Target: a SnoaL-like domain-containing protein from leotiomyceta.

Target sequence: MVSADHIRAIFEPIARGDMASFWPHVEPDVDWTVKEFQQGTRPLSSTWAGPLHLVVQNIIVDGNQAAVELKAVDTTTKSGDPFPNEYTWVLGFNDNGKIATVRAYMDTDLVTRVIEKNS

Starting minibinder sequence: SEEIVERIIAKLKEKAGITDQEAARARNILRKVLKQSREMLEEFFSVLEQMPDEYALDLFMFFSINFGPQNN

The two are predicted to dock like this:
Amino acid sequence: MVSADHIRAIFEPIARGDMASFWPHVEPDVDWTVKEFQQGTRPLSSTWAGPLHLVVQNIIVDGNQAAVELKAVDTTTKSGDPFPNEYTWVLGFNDNGKIATVRAYMDTDLVTRVIEKNS
Amino acid sequence: SEEIVERIIAKLKEKAGITDQEAARARNILRKVLKQSREMLEEFFSVLEQMPDEYALDLFMFFSINFGPQNN
């Protein structure tokens, strides 16, 4: 069983861009999927102008599963437009309190618009 | 082949000094993406090459959360 405080501690480093402190909480063999997003993927990586700060908006916990709502803050594209994308990550924790599964959902309309504008 | 995956891992090691455990996580994600689109990985590698070293991990996370493996 995991707590919201545990989850906030895991995600606090991402809010300030500290990926190195986040990754140890994720199992090396994590089952990570991004739901229903395949189109318009090529140019988005090439348009990113940093940073990547994901701020927790909400946490819902049930046993060893959680839904964490996240918003990208301060992220921009090379064209200078903001990219304030929002995500829900459905997490499965193992008995060690590490993340073993992730299902990531996002605002796909915003992603598509950014890709089209920066293509 | 998985050559593009290993090129990305090598670049992340060069730019960000990722550990073997971090590399294993990245490889797992990248292999799943490869099954969907080699072109996506080749474009990502091109961007990673040009990205300042201090942003390399952020770029990989950005790629993973927006273009990671789809449900199959």
């Amino acid at each position: 069983m995991v707590s919201a405080d545990h989850i906030r501690a895991i995600f606090e480093p991402i809010a300030r861009g500290d990926m190195a402190s986040f990754w140890p909480h994720v199992e090396p063999d994590v089952d990570w999927t991004v739901k229903e997003f395949q189109q318009g993927t090529r140019p988005l990586s090439s348009t990113w102008a940093g940073p990547l700060h994901l701020v927790v908006q909400n946490i819902i916990v049930d046993g060893n599963q959680a839904a964490v709502e996240l918003k990208a803050v301060d992220t921009t594209t090379k064209s200078g437009d903001p990219f304030p994308n929002e995500y829900t990550w459905v997490l499965g924790f193992n008995d060690n309190g590490k993340i073993a599964t992730v299902r990531a959902y996002m605002d796909t309309d915003l992603v598509t618009r950014v890709i089209e504008k920066n293509s | 082949s998985e050559e593009i995956v290993e090129r990305i891992i090598a670049k992340l090691k060069e730019k960000a000094g990722i550990t073997d455990q971090e590399a294993a996580r990245a490889r797992n994600i990248l292999r799943k993406v490869l099954k969907q689109s080699r072109e996506m990985l080749e474009e990502f590698f091109s961007v990673l090459e040009q990205m300042p070293d201090e942003y390399a991990l952020d770029l990989f996370m950005f790629f993973s959360i927006n273009f990671g493996p789809q449900n199959n």

All structures and outcomes here are computed predictions, untested by experiment.

## Variant 1

Problem: Would you expect the binder swaps Phe63His and Pro69Met to destabilise the complex?

Solution: Yes, it is likely destabilised. Neither design is placed reliably on the target, so contacts cannot explain why. The starting design remains the reference, the best so far, on which each variant is built.

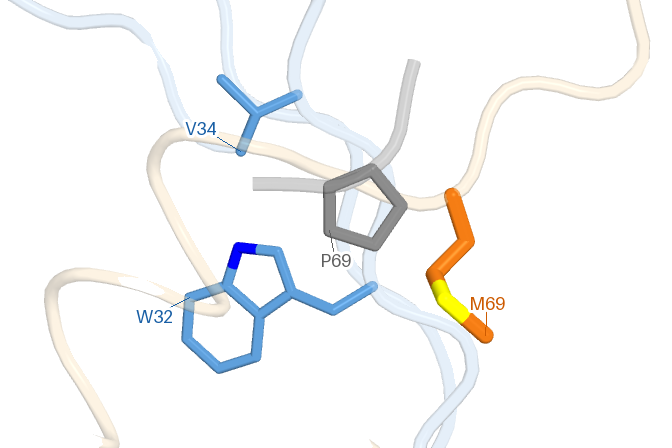
Pro69Met near target Trp32 and Val34, with the old side chain gray, the new one orange and target residues blue. The close-ups each come from a single predicted structure, whose polar contacts are dashed; the text goes by what most predictions agree on, which may be fewer bonds.

## Variant 2

Problem: Rank Val47Gln, Leu57Phe and Ile65His together against the reference: which binds more strongly?

Solution: The reference is predicted to. These swaps in helices 3 and 4 again leave no dependable pose to interpret.

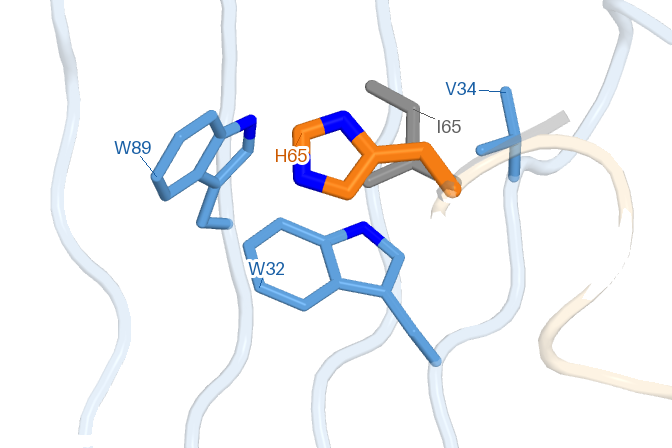
Ile65His near target Trp32, Val34 and Trp89, with the old binder overlaid on the new pose.

## Variant 3

Problem: Would Glu39Asp, Phe67Arg and Gln70Ser be expected to raise or lower binding?

Solution: Lower it, most likely. The binder's placement is still uncertain, and so is the cause.

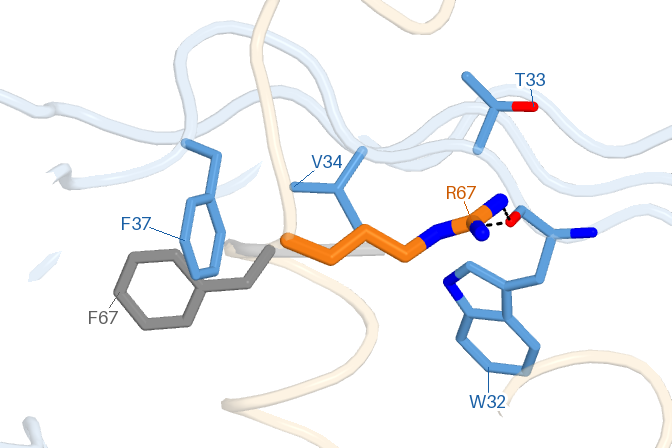
Phe67Arg near target Trp32, Val34 and Phe37, with the old binder overlaid on the new pose.

## Variant 4

Problem: What does Asn71Ser do to the strength of the complex?

Solution: It is predicted to strengthen it. The small polar serine, in the terminal loop, hydrogen-bonds to target Lys35. This may help, although asparagine has no reliable pose for comparison. This variant becomes the reference.

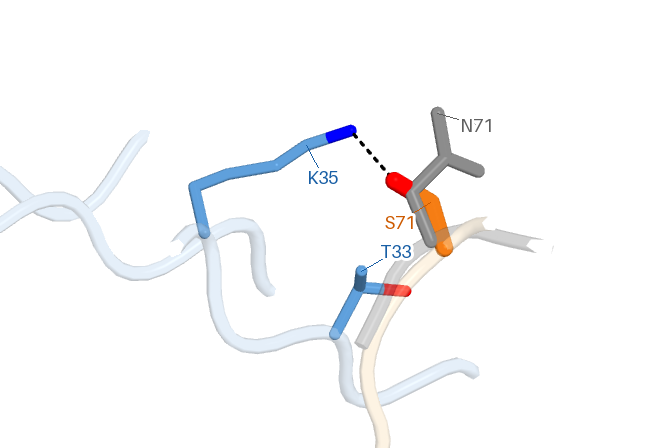
Asn71Ser near target Thr33 and Lys35.

## Variant 5

Problem: What happens to binding with Glu22Thr, Met40Arg and Met51Val?

Solution: It likely rises sharply. In helix 2, Glu22 only grazes target Ala20, whereas threonine rests against target Trp23. In helix 3, Met40 touches target Pro43, while arginine finds no lasting partner. Loop position 51 meets target Trp48 either way. The new packing may help, but no swap is tested alone. The gain comes despite losing the bond to target Lys35. All three swaps carry forward.

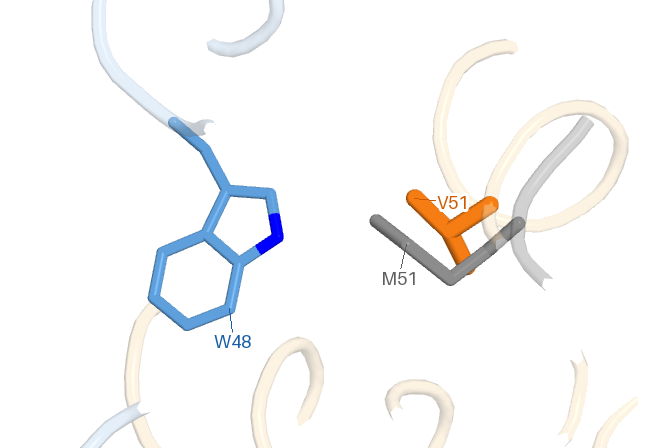
Met51Val beside target Trp48.

## Variant 6

Problem: Would you expect Phe67Arg alone to destabilise the complex?

Solution: Yes, the predicted loss is large. Phe67, in helix 4, lies against target Leu44. Arginine instead reaches target Lys35, Phe37, Met106 and the Ala104 backbone. The binder shifts, and its Phe44 and Val47 also leave target Leu44, suggesting that the ring helps hold a hydrophobic cluster together.

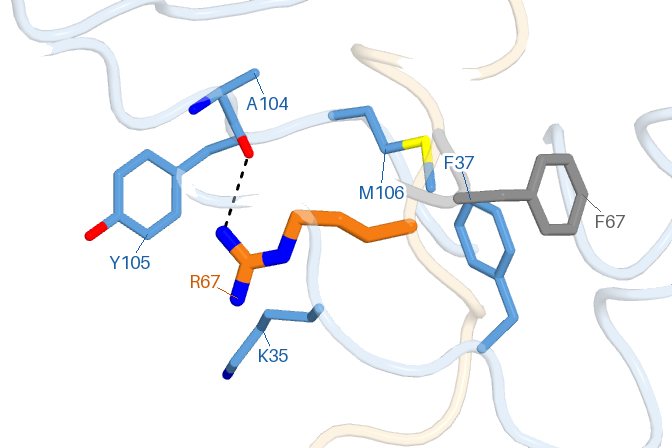
Phe67Arg near target Lys35, Phe37, Ala104 and Met106, with the old binder overlaid on the new pose.

## Variant 7

Problem: Which binds more strongly, the reference or Ile65Val with Gly68Tyr?

Solution: The reference, by a wide predicted margin. Ile65, in helix 4, nestles against target Leu54, Tyr87 and Trp89, while loop residue Gly68 brushes target Val34. The variant has no reliable placement. Lost packing at 65 or added bulk at 68 could be responsible.

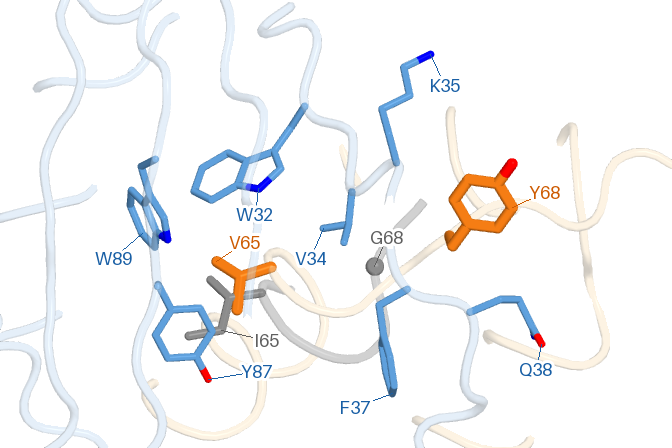
Ile65Val and Gly68Tyr near target Val34, Tyr87 and Trp89.

## Variant 8

Problem: Would Ile65Thr be expected to raise or lower binding?

Solution: Most likely lower it, and greatly. Isoleucine's packing against target Leu54, Tyr87 and Trp89 gives way to an uncertain pose. Threonine is smaller, like valine, and also polar, so this hydrophobic patch probably needs fuller nonpolar coverage.

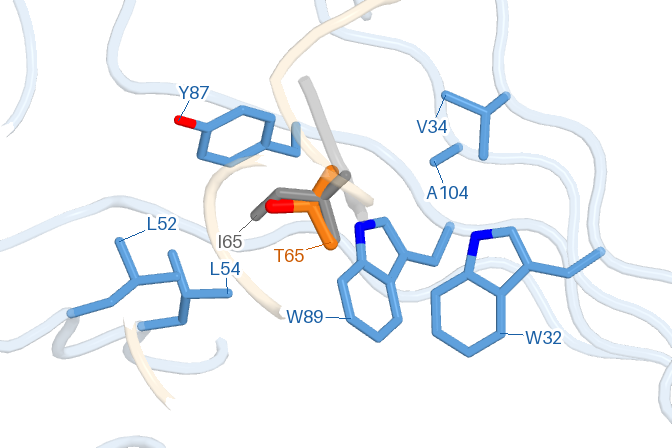
Ile65Thr near target Leu54, Tyr87 and Trp89.

## Variant 9

Problem: What do Lys32Arg, Asp58Ser and Ser64Ile do to the strength of the complex?

Solution: They are predicted to weaken it greatly. Arg32 keeps the salt bridge to target Asp31. In helix 4, Ser58 retains target Trp48 but loses aspartate's contacts with target Met19 and Leu52, including a hydrogen bond to the latter's backbone. Position 64 still touches target Trp32 but loses its backbone hydrogen bond there. The missing bonds may matter, though their effects cannot be separated.

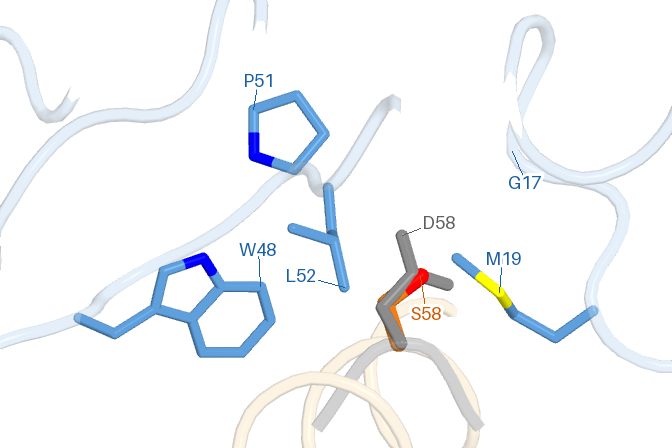
Asp58Ser near target Met19, Trp48 and Leu52.

## Variant 10

Problem: What happens to binding in the Leu57Tyr variant?

Solution: It likely falls steeply. This helix 4 position keeps target Met19 and Ala20 and adds target Trp23, while binder Asp58 loses touch with that methionine. The ring may crowd its neighbours, but the contacts do not clearly explain so large a drop.

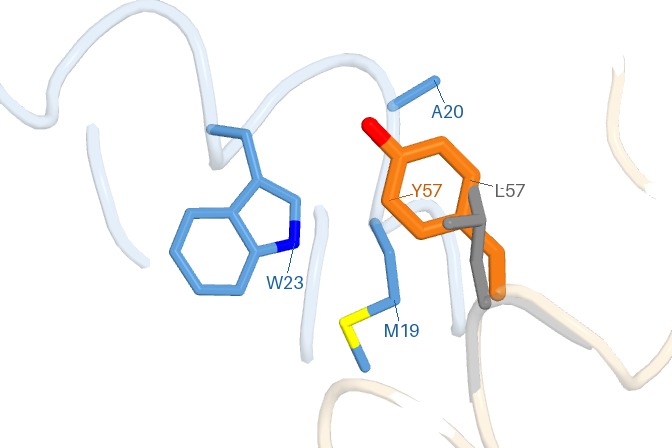
Leu57Tyr near target Met19, Ala20 and Trp23.

## Variant 11

Problem: Would you expect Pro69Tyr to destabilise the complex?

Solution: Yes, it is likely much less stable. The backbone of Pro69 hydrogen-bonds to that of target Val34, whereas the variant cannot be placed with confidence. Proline's rigidity may shape the loop for this pairing.

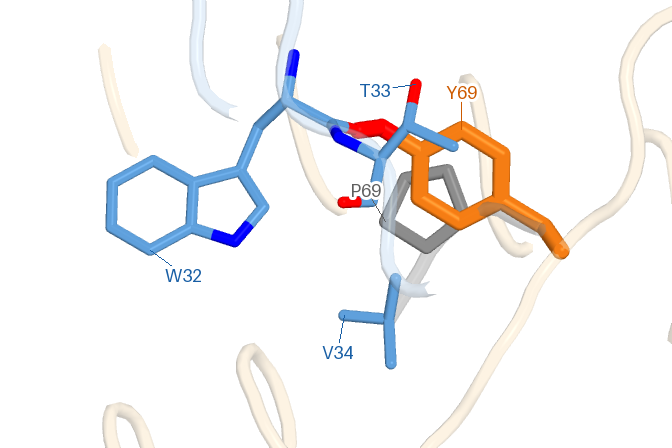
Pro69Tyr near target Trp32, Thr33 and Val34.

## Variant 12

Problem: Rank Val47Met, Leu59Ile and Asn66Met together against the reference: which binds more strongly?

Solution: The reference is predicted to be far stronger. Met47 keeps target Leu44 and Ser45 and adds target Trp48, which position 59 touches before and after. In helix 4, Met66 gains target Pro84 and Met106 but forfeits asparagine's hydrogen bond to target Tyr87. Extra packing may not repay that loss, though any of the swaps could contribute.

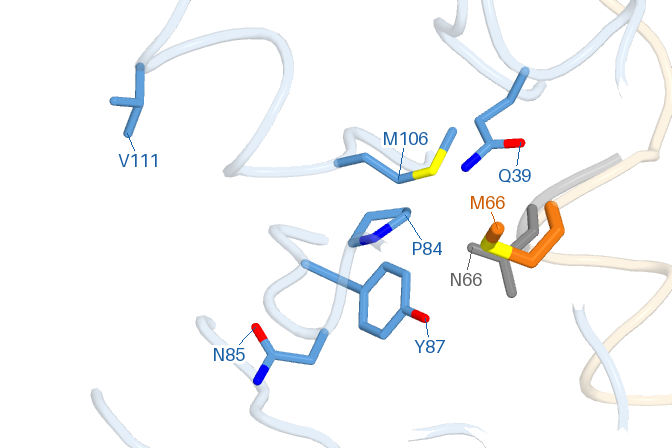
Asn66Met near target Pro84, Tyr87 and Met106.

## Variant 13

Problem: Would Arg25Ile with Phe67Tyr be expected to raise or lower binding?

Solution: Raise it, most likely. In helix 2, Ile25 gives up arginine's hydrogen bonds to the target backbone but still covers target Trp23, Val26 and Pro28, and removes a positive charge near target Lys98. Tyr67 keeps a ring on target Leu44 and adds packing and a backbone hydrogen bond at target Arg42. Less repulsion, the new bond or both may account for the gain. This variant becomes the reference.

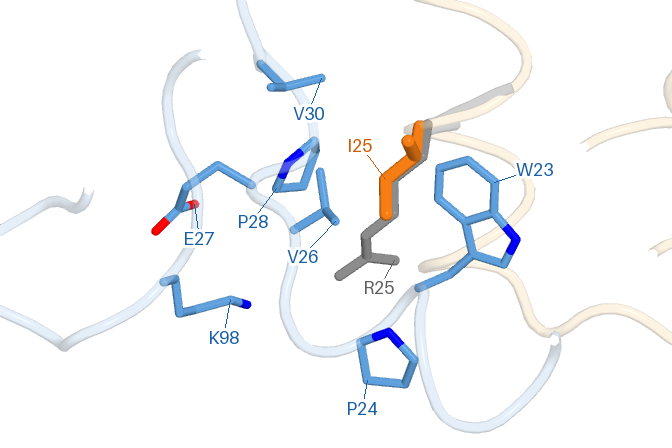
Arg25Ile near target Trp23, Val26, Pro28 and Lys98.

## Variant 14

Problem: What do Asn28Phe, Met61Lys and Phe62Trp do to the strength of the complex?

Solution: They are predicted to weaken it severely. Asn28 hydrogen-bonds to the target backbone at Pro28 and Val30. Met61 sits among target Met19, Phe22, Trp23, Leu52 and Trp89, and binder Phe62 among target Leu44, Trp48, Leu52 and Phe83. The variant lacks a dependable pose. Lost bonds, a buried charge and an oversized ring are all plausible causes.

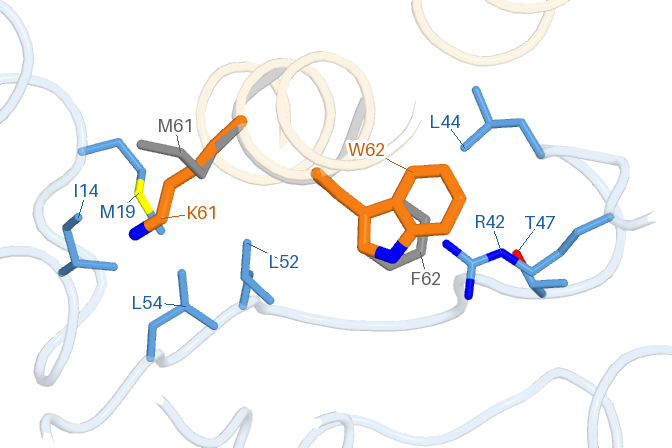
Phe62Trp and Met61Lys near target Met19, Leu44 and Leu52, with the variant overlaid on the earlier pose.

## Variant 15

Problem: What happens to binding with Ser37Gln, Ser64Pro and Pro69Tyr?

Solution: It likely drops sharply. The binder shifts, position 64 loses target Trp32, and Tyr69 merely grazes target Val34, without the backbone bond. Loop position 37 has no lasting contact either way. Proline may distort helix 4, but Pro69Tyr is already costly alone.

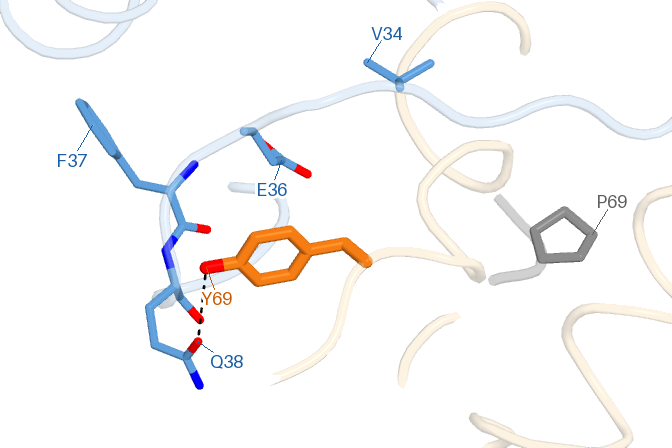
Pro69Tyr near target Val34, Glu36 and Phe37, with the old binder overlaid on the new pose.

## Variant 16

Problem: Would you expect Val47Leu, Phe62Tyr and Ser71His to destabilise the complex?

Solution: Yes, a large loss is predicted. The pose moves, positions 47 and 62 both leave target Leu44, and His71 lacks serine's bond to target Lys35. A hydroxyl may suit the hydrophobic surroundings of position 62 poorly, though that swap is not isolated.

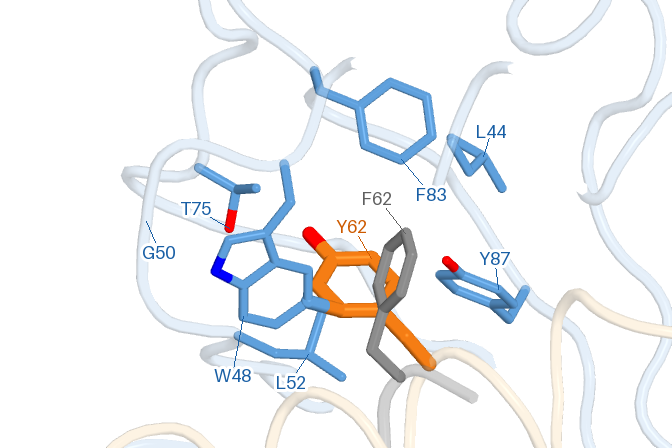
Phe62Tyr near target Leu44, Trp48, Leu52 and Phe83.

## What this target wants

Variant 13 is the best overall, with predicted binding far stronger than the start's. It carries Glu22Thr, Arg25Ile, Met40Arg, Met51Val, Phe67Tyr and Asn71Ser.

Final sequence: SEEIVERIIAKLKEKAGITDQTAAIARNILRKVLKQSRERLEEFFSVLEQVPDEYALDLFMFFSINYGPQSN

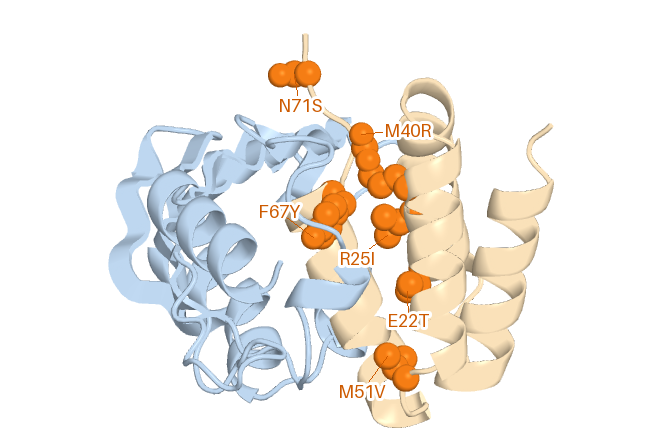
The final complex, with the target pale blue, the binder pale orange and side chains that differ from the start as orange spheres.

The predictions favor a hydrophobic face on binder helix 4, with Met61, Phe62 and Ile65 covering the target's aromatic and aliphatic residues. They favor leucine at 57 and an aromatic ring at 67, which joins binder Phe44 and Val47 around target Leu44. On helix 2, uncharged Thr22 and Ile25 appear to suit target Trp23.

Around this core, the favored design keeps polar partners: binder Asn28 and Asp58 bond to the target backbone, Lys32 pairs with target Asp31, Ser64 with target Trp32, and Asn66 with target Tyr87. Binder Pro69 pairs its backbone with target Val34.

Single swaps argue against tyrosine at 57 or 69, threonine at 65 and arginine at 67. Combined swaps suggest, less firmly, avoiding charge at 61, larger rings at 62, proline at 64 and positive charge near target Lys98.